# Editing an antibody Fv against a Hydrobacter response regulator receiver domain

The target was a response regulator receiver domain-containing protein from Hydrobacter penzbergensis.

Target sequence: MTVNILIADDDEVMLQIIRSVLSRGKGFQLFIARNGKEAIQIKEKNKIDLVITDLMMPYANGFEVISAFRRDPETAGVPVVIVSSIGNEEAVIEGFKLGADDFIQKPIQVGEFMSRINRLLAKSSTNLP

Starting Fv, numbered sequentially along each chain: VH: QVQLKESGPGLVAPSQSLSITCTVSGFFLTFRTVNWVRQPPGKGLEWLGMIDWNGEKVYNSALKSRLSISKDNSKSQVFLKMNSLHTDDTARYYCARHIALIFEYWGQGTTLTVSS VL: DIQMTQSPASLSASVGETVTITCRASGNIDFTLAWYQQKQGKSPQLLVYYTKKLADGVPSRFSGSGSGTQYSLKINSLQPEDFGSYYCQHNEDYRPTFGGGTKLEIK

Structure prediction before any mutation:
Amino acid sequence: MTVNILIADDDEVMLQIIRSVLSRGKGFQLFIARNGKEAIQIKEKNKIDLVITDLMMPYANGFEVISAFRRDPETAGVPVVIVSSIGNEEAVIEGFKLGADDFIQKPIQVGEFMSRINRLLAKSSTNLP
Amino acid sequence: QVQLKESGPGLVAPSQSLSITCTVSGFFLTFRTVNWVRQPPGKGLEWLGMIDWNGEKVYNSALKSRLSISKDNSKSQVFLKMNSLHTDDTARYYCARHIALIFEYWGQGTTLTVSS
Amino acid sequence: DIQMTQSPASLSASVGETVTITCRASGNIDFTLAWYQQKQGKSPQLLVYYTKKLADGVPSRFSGSGSGTQYSLKINSLQPEDFGSYYCQHNEDYRPTFGGGTKLEIK
């Protein structure tokens, strides 16, 4: 019924954009993390159905987030989407090696973003309304 | 295939400086944090400091004035330097990879003896 | 800095017994508590992370628990290979500290 989405990014403007875009969807509950430690804390206290993470965060980066989800059998199948800028191609490749499911380039395009999110949620049949 | 290996001088006189190298493989230092930990003979583990993926450093507060951590991403090497050695600095020195807040992989350690 | 007080410092037990090792933190360390096992002459190995999650390959006879400032590691049905030293460690603030250690000796 409710789809729980974790959003990890240290950029408040990006967080507001993603929050605004996702609020147009029905049945989403959003969890906001401003660094990797907060993201892992939210993961440990809540059932998360999809993760949207930046890679380049100042204290704990997106690699920490991806790794935390993939090492835990209970969350190893949770879709993870990287949202990152063009200048970080090597980092994005490493994110895919760690188990990210998709990459969306900043700035996000609303239609493309939502299409990619919905596709990942559809693949995770346990979580789609 | 993640591996970390420490190498150092083995024996150093008091008041001199220590330099230990951690050589890593199976991952890139541009994406991961490496920590230094030591263990005096018969005693517990003491965290010394870390250098993160972005090159930021955090040190044990009690040792901060004597420690310097640096790295060379292209050579896959992390360096620990410690000045003004005392005999109490005799210990086994480890590097360990930090991932998701935990020390998942450890090197074998290298022993430093500080003796005249 | 957050200090970890680990007890007991040493423990002797027979094969098949259940033992418990405790750590108390001087401040809230949330979920960040880990346990490491160290065999004589070897490097520490991750045993438990995030308070209660077992590292890969760790037998289910090990369990971690706790919250806030009090944490425990329990070993059910102790086996000969479980002897060695055990350390708790927090990473709440990227300034991890270790407990003083517990040396577990098997009778």
């Amino acid at each position: 019924m409710t789809v729980n989405i974790l959003i990890a990014d240290d950029d408040e403007v990006m967080l507001q954009i993603i929050r605004s875009v996702l609020s147009r969807g029905k049945g989403f509950q959003l969890f906001i993390a401003r660094n990797g430690k907060e993201a892992i804390q939210i993961k440990e206290k809540n059932k998360i159905d999809l993760v949207i993470t930046d890679l380049m965060m100042p204290y704990a980066n997106g690699f920490e987030v991806i790794s935390a989800f993939r090492r835990d059998p209970e969350t190893a199948g949770v879709p993870v989407v990287i949202v990152s800028s063009i200048g970080n191609e090597e980092a994005v490749i490493e994110g895919f090696k760690l188990g990210a499911d998709d990459f969306i380039q900043k700035p996000i395009q609303v239609g493309e973003f939502m299409s990619r999110i919905n596709r990942l949620l559809a693949k995770s049949s346990t979580n789609l309304p | 295939q993640v591996q970390l290996k420490e190498s150092g001088p083995g024996l150093v006189a008091p008041s001199q400086s220590l330099s230990i190298t951690c050589t890593v493989s199976g991952f890139f230092l541009t994406f991961r944090t490496v920590n230094w930990v030591r263990q005096p003979p018969g005693k517990g583990l003491e965290w010394l400091g870390m250098i993160d993926w972005n090159g930021e450093k955090v040190y044990n507060s009690a040792l901060k004035s004597r420690l310097s951590i640096s790295k060379d991403n292209s050579k896959s090497q992390v360096f620990l330097k410690m000045n003004s050695l005392h005999t109490d600095d005799t210990a086994r020195y480890y590097c360990a990879r930090h991932i998701a807040l935990i020390f998942e992989y450890w090197g074998q350690g290298t022993t430093l003896t500080v003796s005249s | 800095d957050i200090q970890m007080t680990q007890s007991p410092a040493s423990l002797s037990a027979s094969v098949g017994e259940t033992v418990t090792i405790t750590c108390r933190a001087s401040g809230n360390i949330d979920f960040t508590l880990a346990w490491y096992q160290q065999k004589q002459g070897k490097s520490p190995q991750l045993l438990v992370y995030y308070t209660k999650k077992l590292a890969d390959g760790v037998p289910s006879r090990f369990s971690g628990s706790g919250s806030g400032t009090q944490y425990s590691l329990k070993i059910n049905s102790l086996q000969p290979e479980d002897f060695g030293s055990y350390y708790c460690q927090h990473n709440e603030d990227y300034r991890p500290t270790f407990g003083g250690g517990t040396k577990l000796e098997i009778k």

All structures and outcomes here were inferred by computational prediction rather than measured.

## Mutant 1

Heavy Arg32 to Tyr with heavy Ile102 to Leu was a predicted gain for binding. In CDR-H1, Arg32 had hydrogen-bonded to target Ser67; the tyrosine instead lay against Phe63 and Glu94, hydrogen-bonding to the latter. In CDR-H3, Leu102 rested on target Arg71, which isoleucine had only grazed. Either improved fit could have helped, and both edits entered the working design.

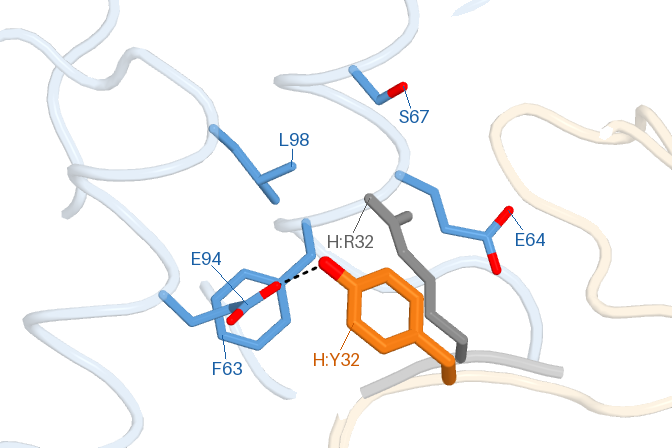
Heavy Arg32 to Tyr near target Phe63, Ser67 and Glu94, with the old side chain gray, the new one orange and target residues blue. The close-ups each come from a single predicted structure, whose polar contacts are dashed; the discussion ignores those that don't recur across predictions.

## Mutant 2

Adding heavy Tyr32 to Arg and heavy Met50 to Gln was expected to weaken binding. Arginine formed a salt bridge with target Glu64 but gave up the ring's contacts with Phe63 and Glu94. In CDR-H2, glutamine lost methionine's packing on target Tyr59. The new charge pair apparently could not repay these losses, and neither edit was kept.

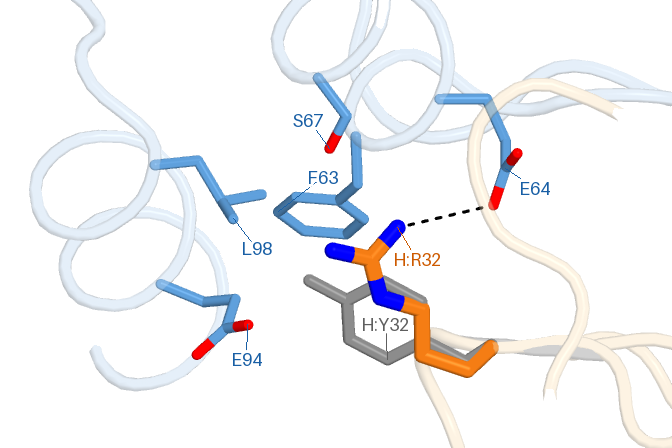
Heavy Tyr32 to Arg near target Phe63, Glu64 and Glu94.

## Mutant 3

Relative to the working design, heavy Ile99 to Asp with heavy Glu104 to Asp seemed to favor the modelled complex. Ile99 had packed against target Glu64 and Ser67. Asp99 hydrogen-bonded to Ser67 and paired with Arg71, while the shorter acid at 104 kept its own bridge to that arginine. This arrangement probably outweighed placing Asp99 near the like-charged Glu64. Both edits were carried forward.

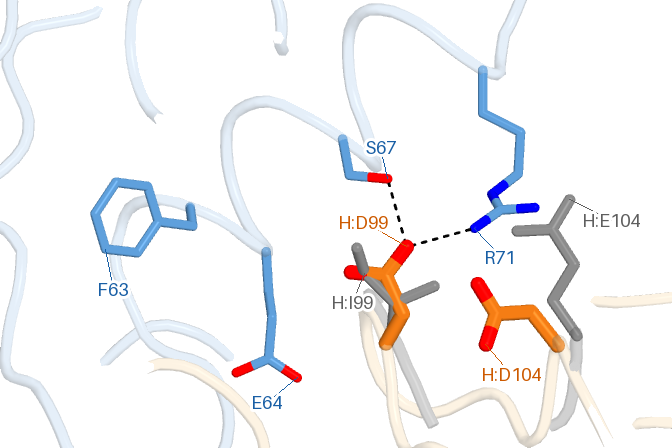
Heavy Ile99 to Asp and Glu104 to Asp near target Glu64, Ser67 and Arg71.

## Mutant 4

Heavy Asp104 to Ala with light Phe31 to Tyr was roughly binding-neutral in the prediction. Alanine gave up the bridge to target Arg71. In CDR-L1, tyrosine preserved the ring's packing on target Ile40, Gln41 and Glu44 and added a hydrogen bond to the Lys37 backbone. The effects may have cancelled, or both been small. The working design stayed unchanged.

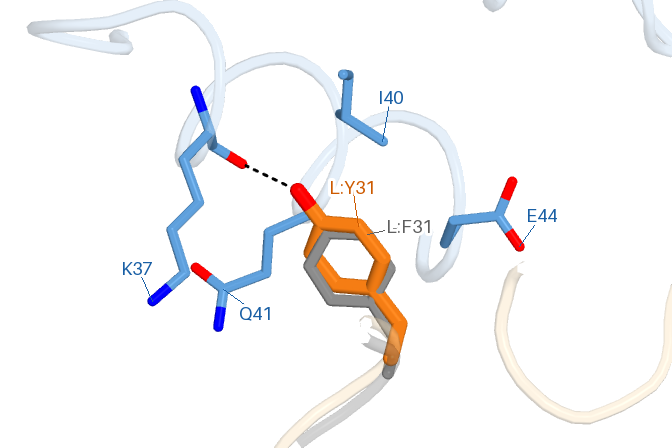
Light Phe31 to Tyr near target Lys37, Ile40, Gln41 and Glu44.

## Mutant 5

Introducing heavy Asp104 to Ser with light Phe31 to Tyr was predicted to loosen binding. Serine replaced the bridge to target Arg71 with a hydrogen bond, and this time light Tyr31 only brushed Gln41 and Glu44. Only position 104 differed from mutant 4, and its contacts did not explain why serine fared worse than alanine. Neither edit was retained.

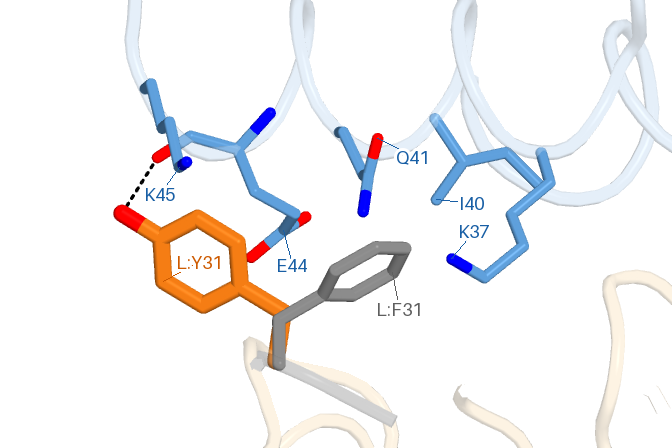
Light Phe31 to Tyr beside target Ile40, Gln41 and Glu44.

## Mutant 6

Against the working design, light Phe31 to Ser with light Tyr50 to Asp strongly disfavored the computed complex. Both rings had covered target Ile40 and Glu44. Serine made no lasting contact, and the CDR-L2 aspartate put negative charge beside Glu44. Lost packing and repulsion probably compounded each other, and the pair was dropped.

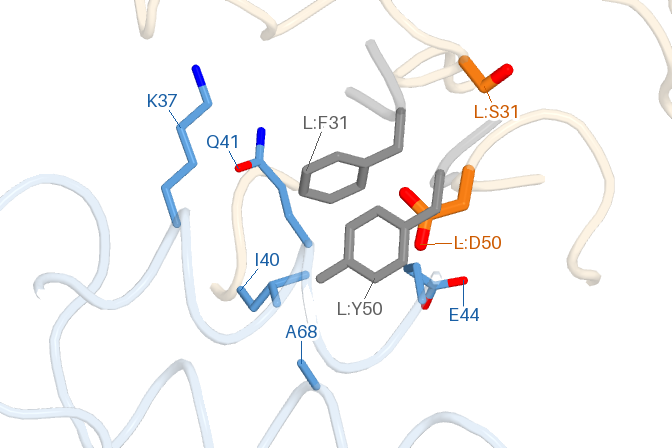
Light Phe31 to Ser and Tyr50 to Asp near target Ile40, Gln41 and Glu44.

## Mutant 7

Heavy Leu102 to Tyr with light Phe31 to Val was a large predicted loss for binding. Tyr102 hydrogen-bonded to target Arg71 where leucine had packed, and light Tyr49 lost its hold on that arginine. Valine still touched target Gln41 and Glu44 but no longer reached Ile40. One side chain may have been too bulky and the other too small; both were discarded.

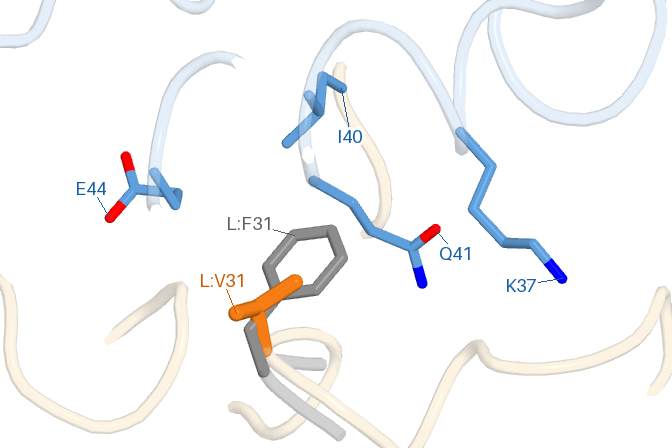
Light Phe31 to Val near target Ile40, Gln41 and Glu44.

## Mutant 8

Adding heavy Trp53 to Phe and heavy His98 to Leu was expected to tighten binding. The smaller CDR-H2 ring kept target Met56 and Asn61 but released Met57 and Pro58, and Leu98 gave up histidine's hydrogen bond to target Glu64. These diminished contacts did not explain the gain. Both edits joined the working design.

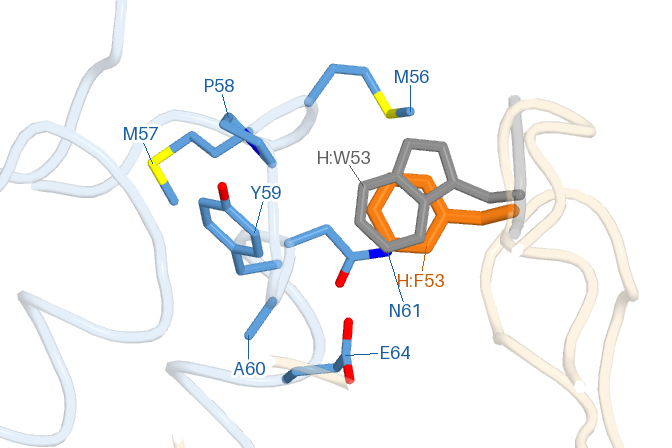
Heavy Trp53 to Phe near target Met56, Met57, Pro58 and Asn61.

## Mutant 9

Compared with the working design, heavy Leu98 to His with heavy Asp99 to Lys strongly disfavored the predicted complex. His98 did not recover its bond to target Glu64. Lys99 still hydrogen-bonded to target Ser67, but Arg71 lost its bridges to both heavy 99 and 104. A positive charge beside that arginine was the likely problem. The edits were not kept.

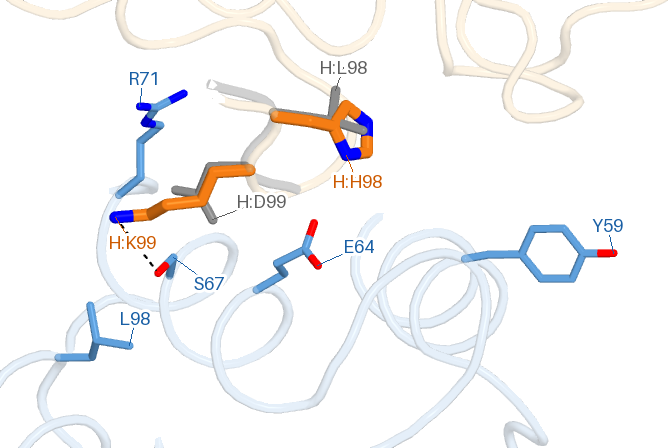
Heavy Asp99 to Lys and Leu98 to His near target Glu64, Ser67 and Arg71.

## Mutant 10

Heavy Tyr32 to Arg with heavy Asp99 to Lys was a major computed loss for binding. Arg32 left target Glu94 for Glu64 and Ser67, while Lys99 merely leaned on Ser67. Both bridges to target Arg71 vanished again, reinforcing the suspicion against lysine, although Arg32 had also appeared in a weaker mutant. Neither was adopted.

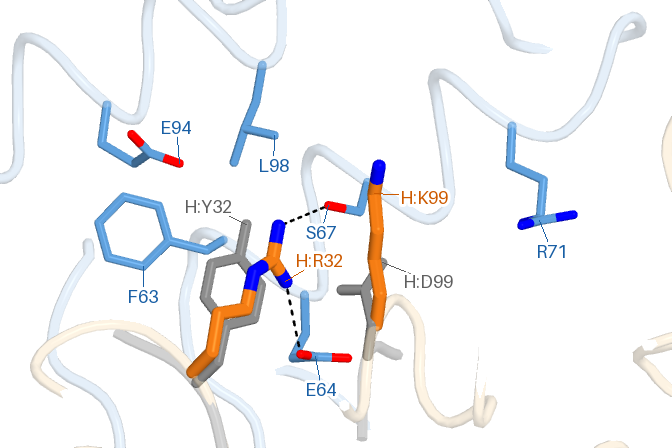
Heavy Tyr32 to Arg and Asp99 to Lys near target Glu64, Ser67, Arg71 and Glu94.

## Mutant 11

Introducing heavy Phe31 to Leu and light Thr32 to Glu was predicted to make binding much weaker. Leucine kept the backbone bond to target Asn61 and the packing on Phe63 and Glu94, but missed Glu90 and Ala91, suggesting that this patch suited a broad ring. Light Glu32 bonded to target Gln41, while light Asp30 lost that partner and light Phe31 left Ile40. Either edit could have been responsible, and both were dropped.

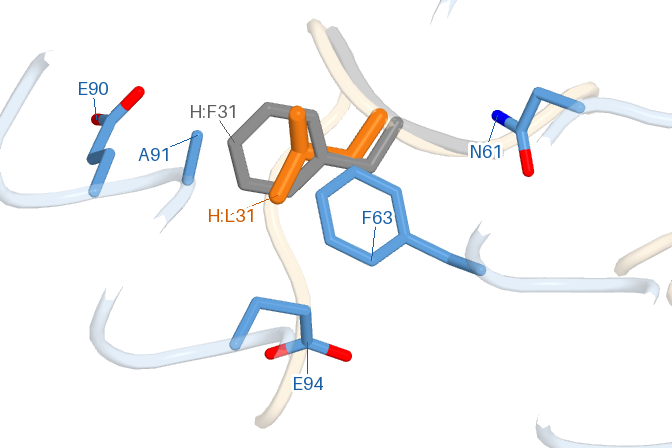
Heavy Phe31 to Leu near target Phe63, Glu90, Ala91 and Glu94.

## Mutant 12

Relative to the working design, heavy Phe53 to Leu with light Phe31 to Arg seemed to disfavor the modelled complex sharply. Leu53 retained target Met56 and Asn61. Light Arg31, however, only skimmed target Glu44, abandoning the ring's packing from Lys37 to Glu44, which made it the likelier cause. The working design stood.

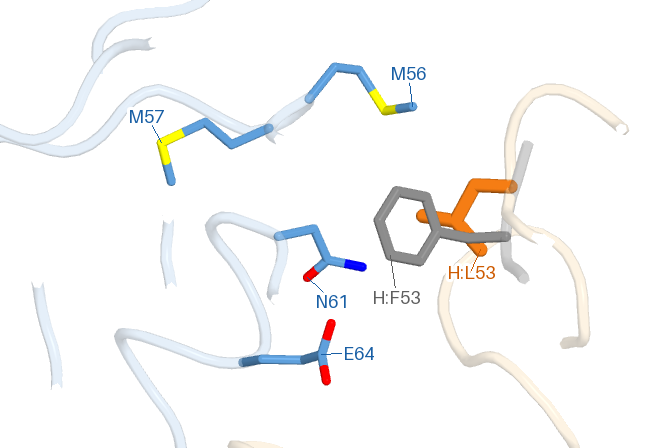
Heavy Phe53 to Leu near target Met56 and Asn61.

## Mutant 13

Heavy Tyr32 to Pro with heavy Leu101 to Arg was a large predicted loss for binding. Proline could not supply the hydrogen bond to target Glu94. Arg101 stayed against target Lys37 and bridged to Glu64, but the Fv shifted, and heavy Phe31 lost Asn61, Glu90 and Ala91. Proline's backbone constraint or the new charge may have caused the movement. Both were set aside.

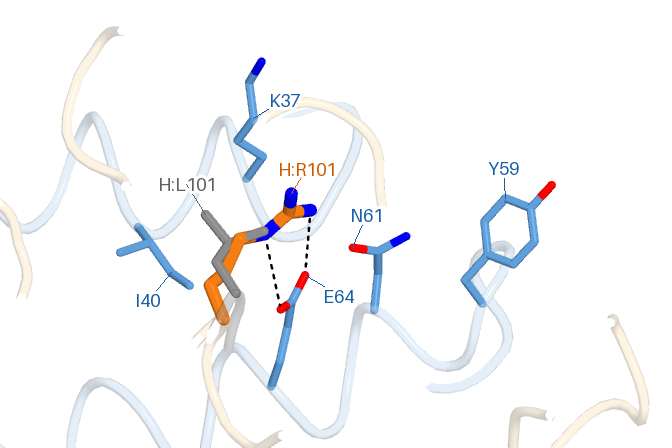
Heavy Leu101 to Arg near target Lys37 and Glu64.

## Mutant 14

Adding heavy Tyr32 to His and light Lys53 to Arg was expected to make little difference to binding. Histidine preserved the hydrogen bond to target Glu94. In CDR-L2, arginine kept lysine's bridges to target Glu44 and Asp72 and added Glu74, still near the like-charged Lys43. Both replacements seemed to do the same job as before, and neither was carried forward.

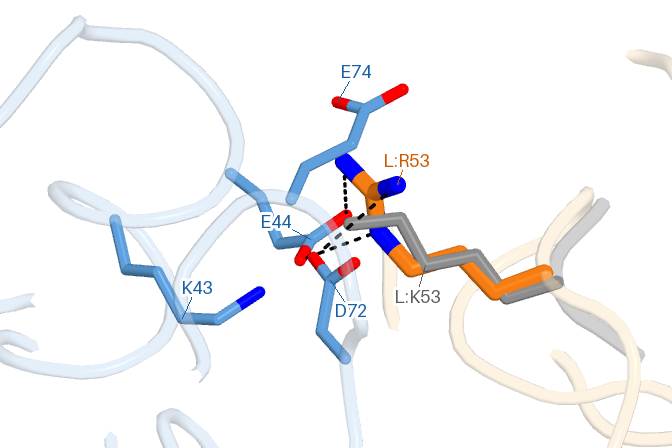
Light Lys53 to Arg near target Lys43, Glu44, Asp72 and Glu74.

## Mutant 15

Against the working design, heavy Leu102 to Phe with light Tyr50 to Leu disfavored the computed complex. Phe102 lost contact with target Arg71, again hinting that a ring fitted poorly there. Leu50 still covered target Ile40 and Glu44, but light Phe31 slipped off Ile40 and Gln41. The pair was not kept.

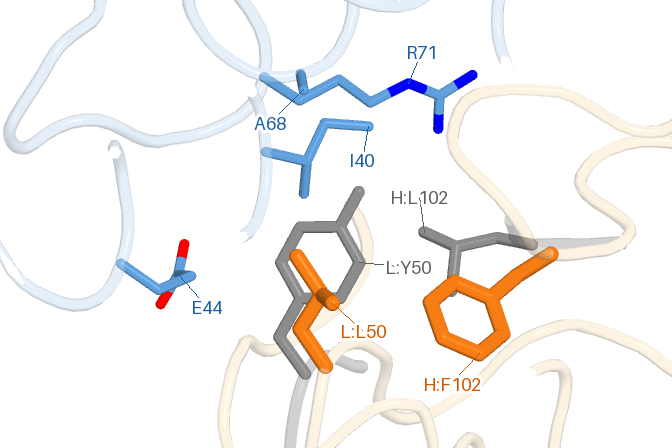
Light Tyr50 to Leu and heavy Leu102 to Phe near target Ile40, Glu44 and Arg71.

## Mutant 16

Light Tyr49 to Glu with light Asn91 to Val was a substantial predicted loss for binding. The framework glutamate still lay against target Arg71 and added a salt bridge, while Val91 in CDR-L3 gained a backbone bond to target Lys37. However, light Asp30 lost target Gln41, and light Phe31 lost both Ile40 and Gln41. That disturbance plausibly outweighed the new bonds, and both edits were dropped.

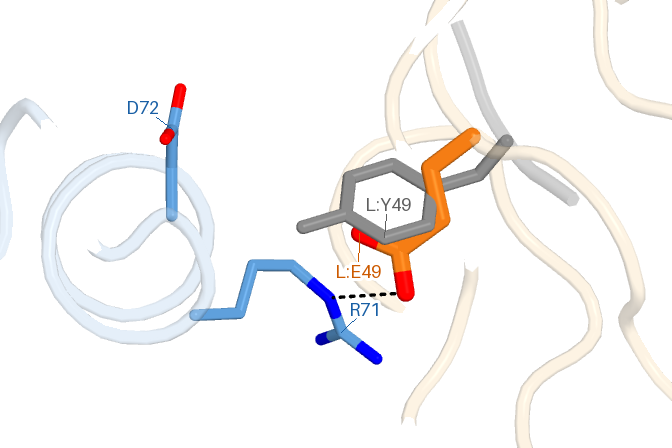
Light Tyr49 to Glu near target Arg71 and Asp72.

## Mutant 17

Introducing heavy Phe53 to Leu and heavy Leu102 to Ile was predicted to weaken binding. Leu53 held target Met56 but lost Asn61, while Ile102 still packed on Arg71. The contact changes were modest and did not settle which edit mattered. Neither was retained.

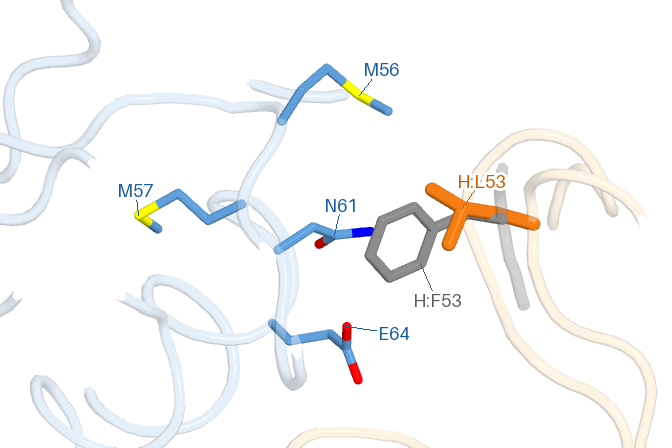
Heavy Phe53 to Leu beside target Met56, Met57 and Asn61.

## The resulting design

Mutant 8 was the best overall, with a confidently modelled interface and far better predicted binding than the start. It carried heavy Arg32 to Tyr, Trp53 to Phe, His98 to Leu, Ile99 to Asp, Ile102 to Leu and Glu104 to Asp, with the light chain unchanged.

Final sequence: VH: QVQLKESGPGLVAPSQSLSITCTVSGFFLTFYTVNWVRQPPGKGLEWLGMIDFNGEKVYNSALKSRLSISKDNSKSQVFLKMNSLHTDDTARYYCARLDALLFDYWGQGTTLTVSS VL: DIQMTQSPASLSASVGETVTITCRASGNIDFTLAWYQQKQGKSPQLLVYYTKKLADGVPSRFSGSGSGTQYSLKINSLQPEDFGSYYCQHNEDYRPTFGGGTKLEIK

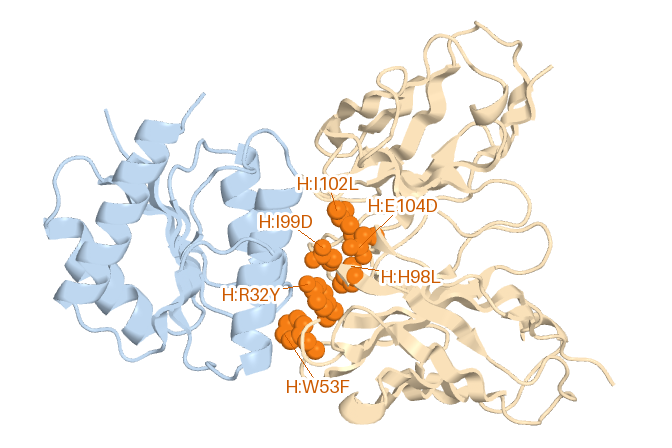
The whole final complex, with the target pale blue, the binder pale orange and side chains that differ from the start as orange spheres.

## What the target wants

Because edits came in pairs, individual preferences remained inferences. Around target Arg71, the predictions favored aspartates at heavy 99 and 104, with heavy Leu102 and light Tyr49 packing alongside. The acid at 104 looked less essential, since one mutant tolerated alanine.

They also favored aromatic cover: light Phe31 and Tyr50 over target Ile40 and Glu44, heavy Phe31 over Phe63 and Ala91, and heavy Phe53 on Met56 and Asn61. Heavy 32 suited a ring able to hydrogen-bond to target Glu94, either tyrosine or histidine, and light 53 a positive side chain facing Glu44 and Asp72.

The predictions argued against lysine at heavy 99, arginine or proline at heavy 32, rings at heavy 102, an acid at light 50 and non-aromatic residues at light 31. A new salt bridge was not enough when the surrounding packing was lost.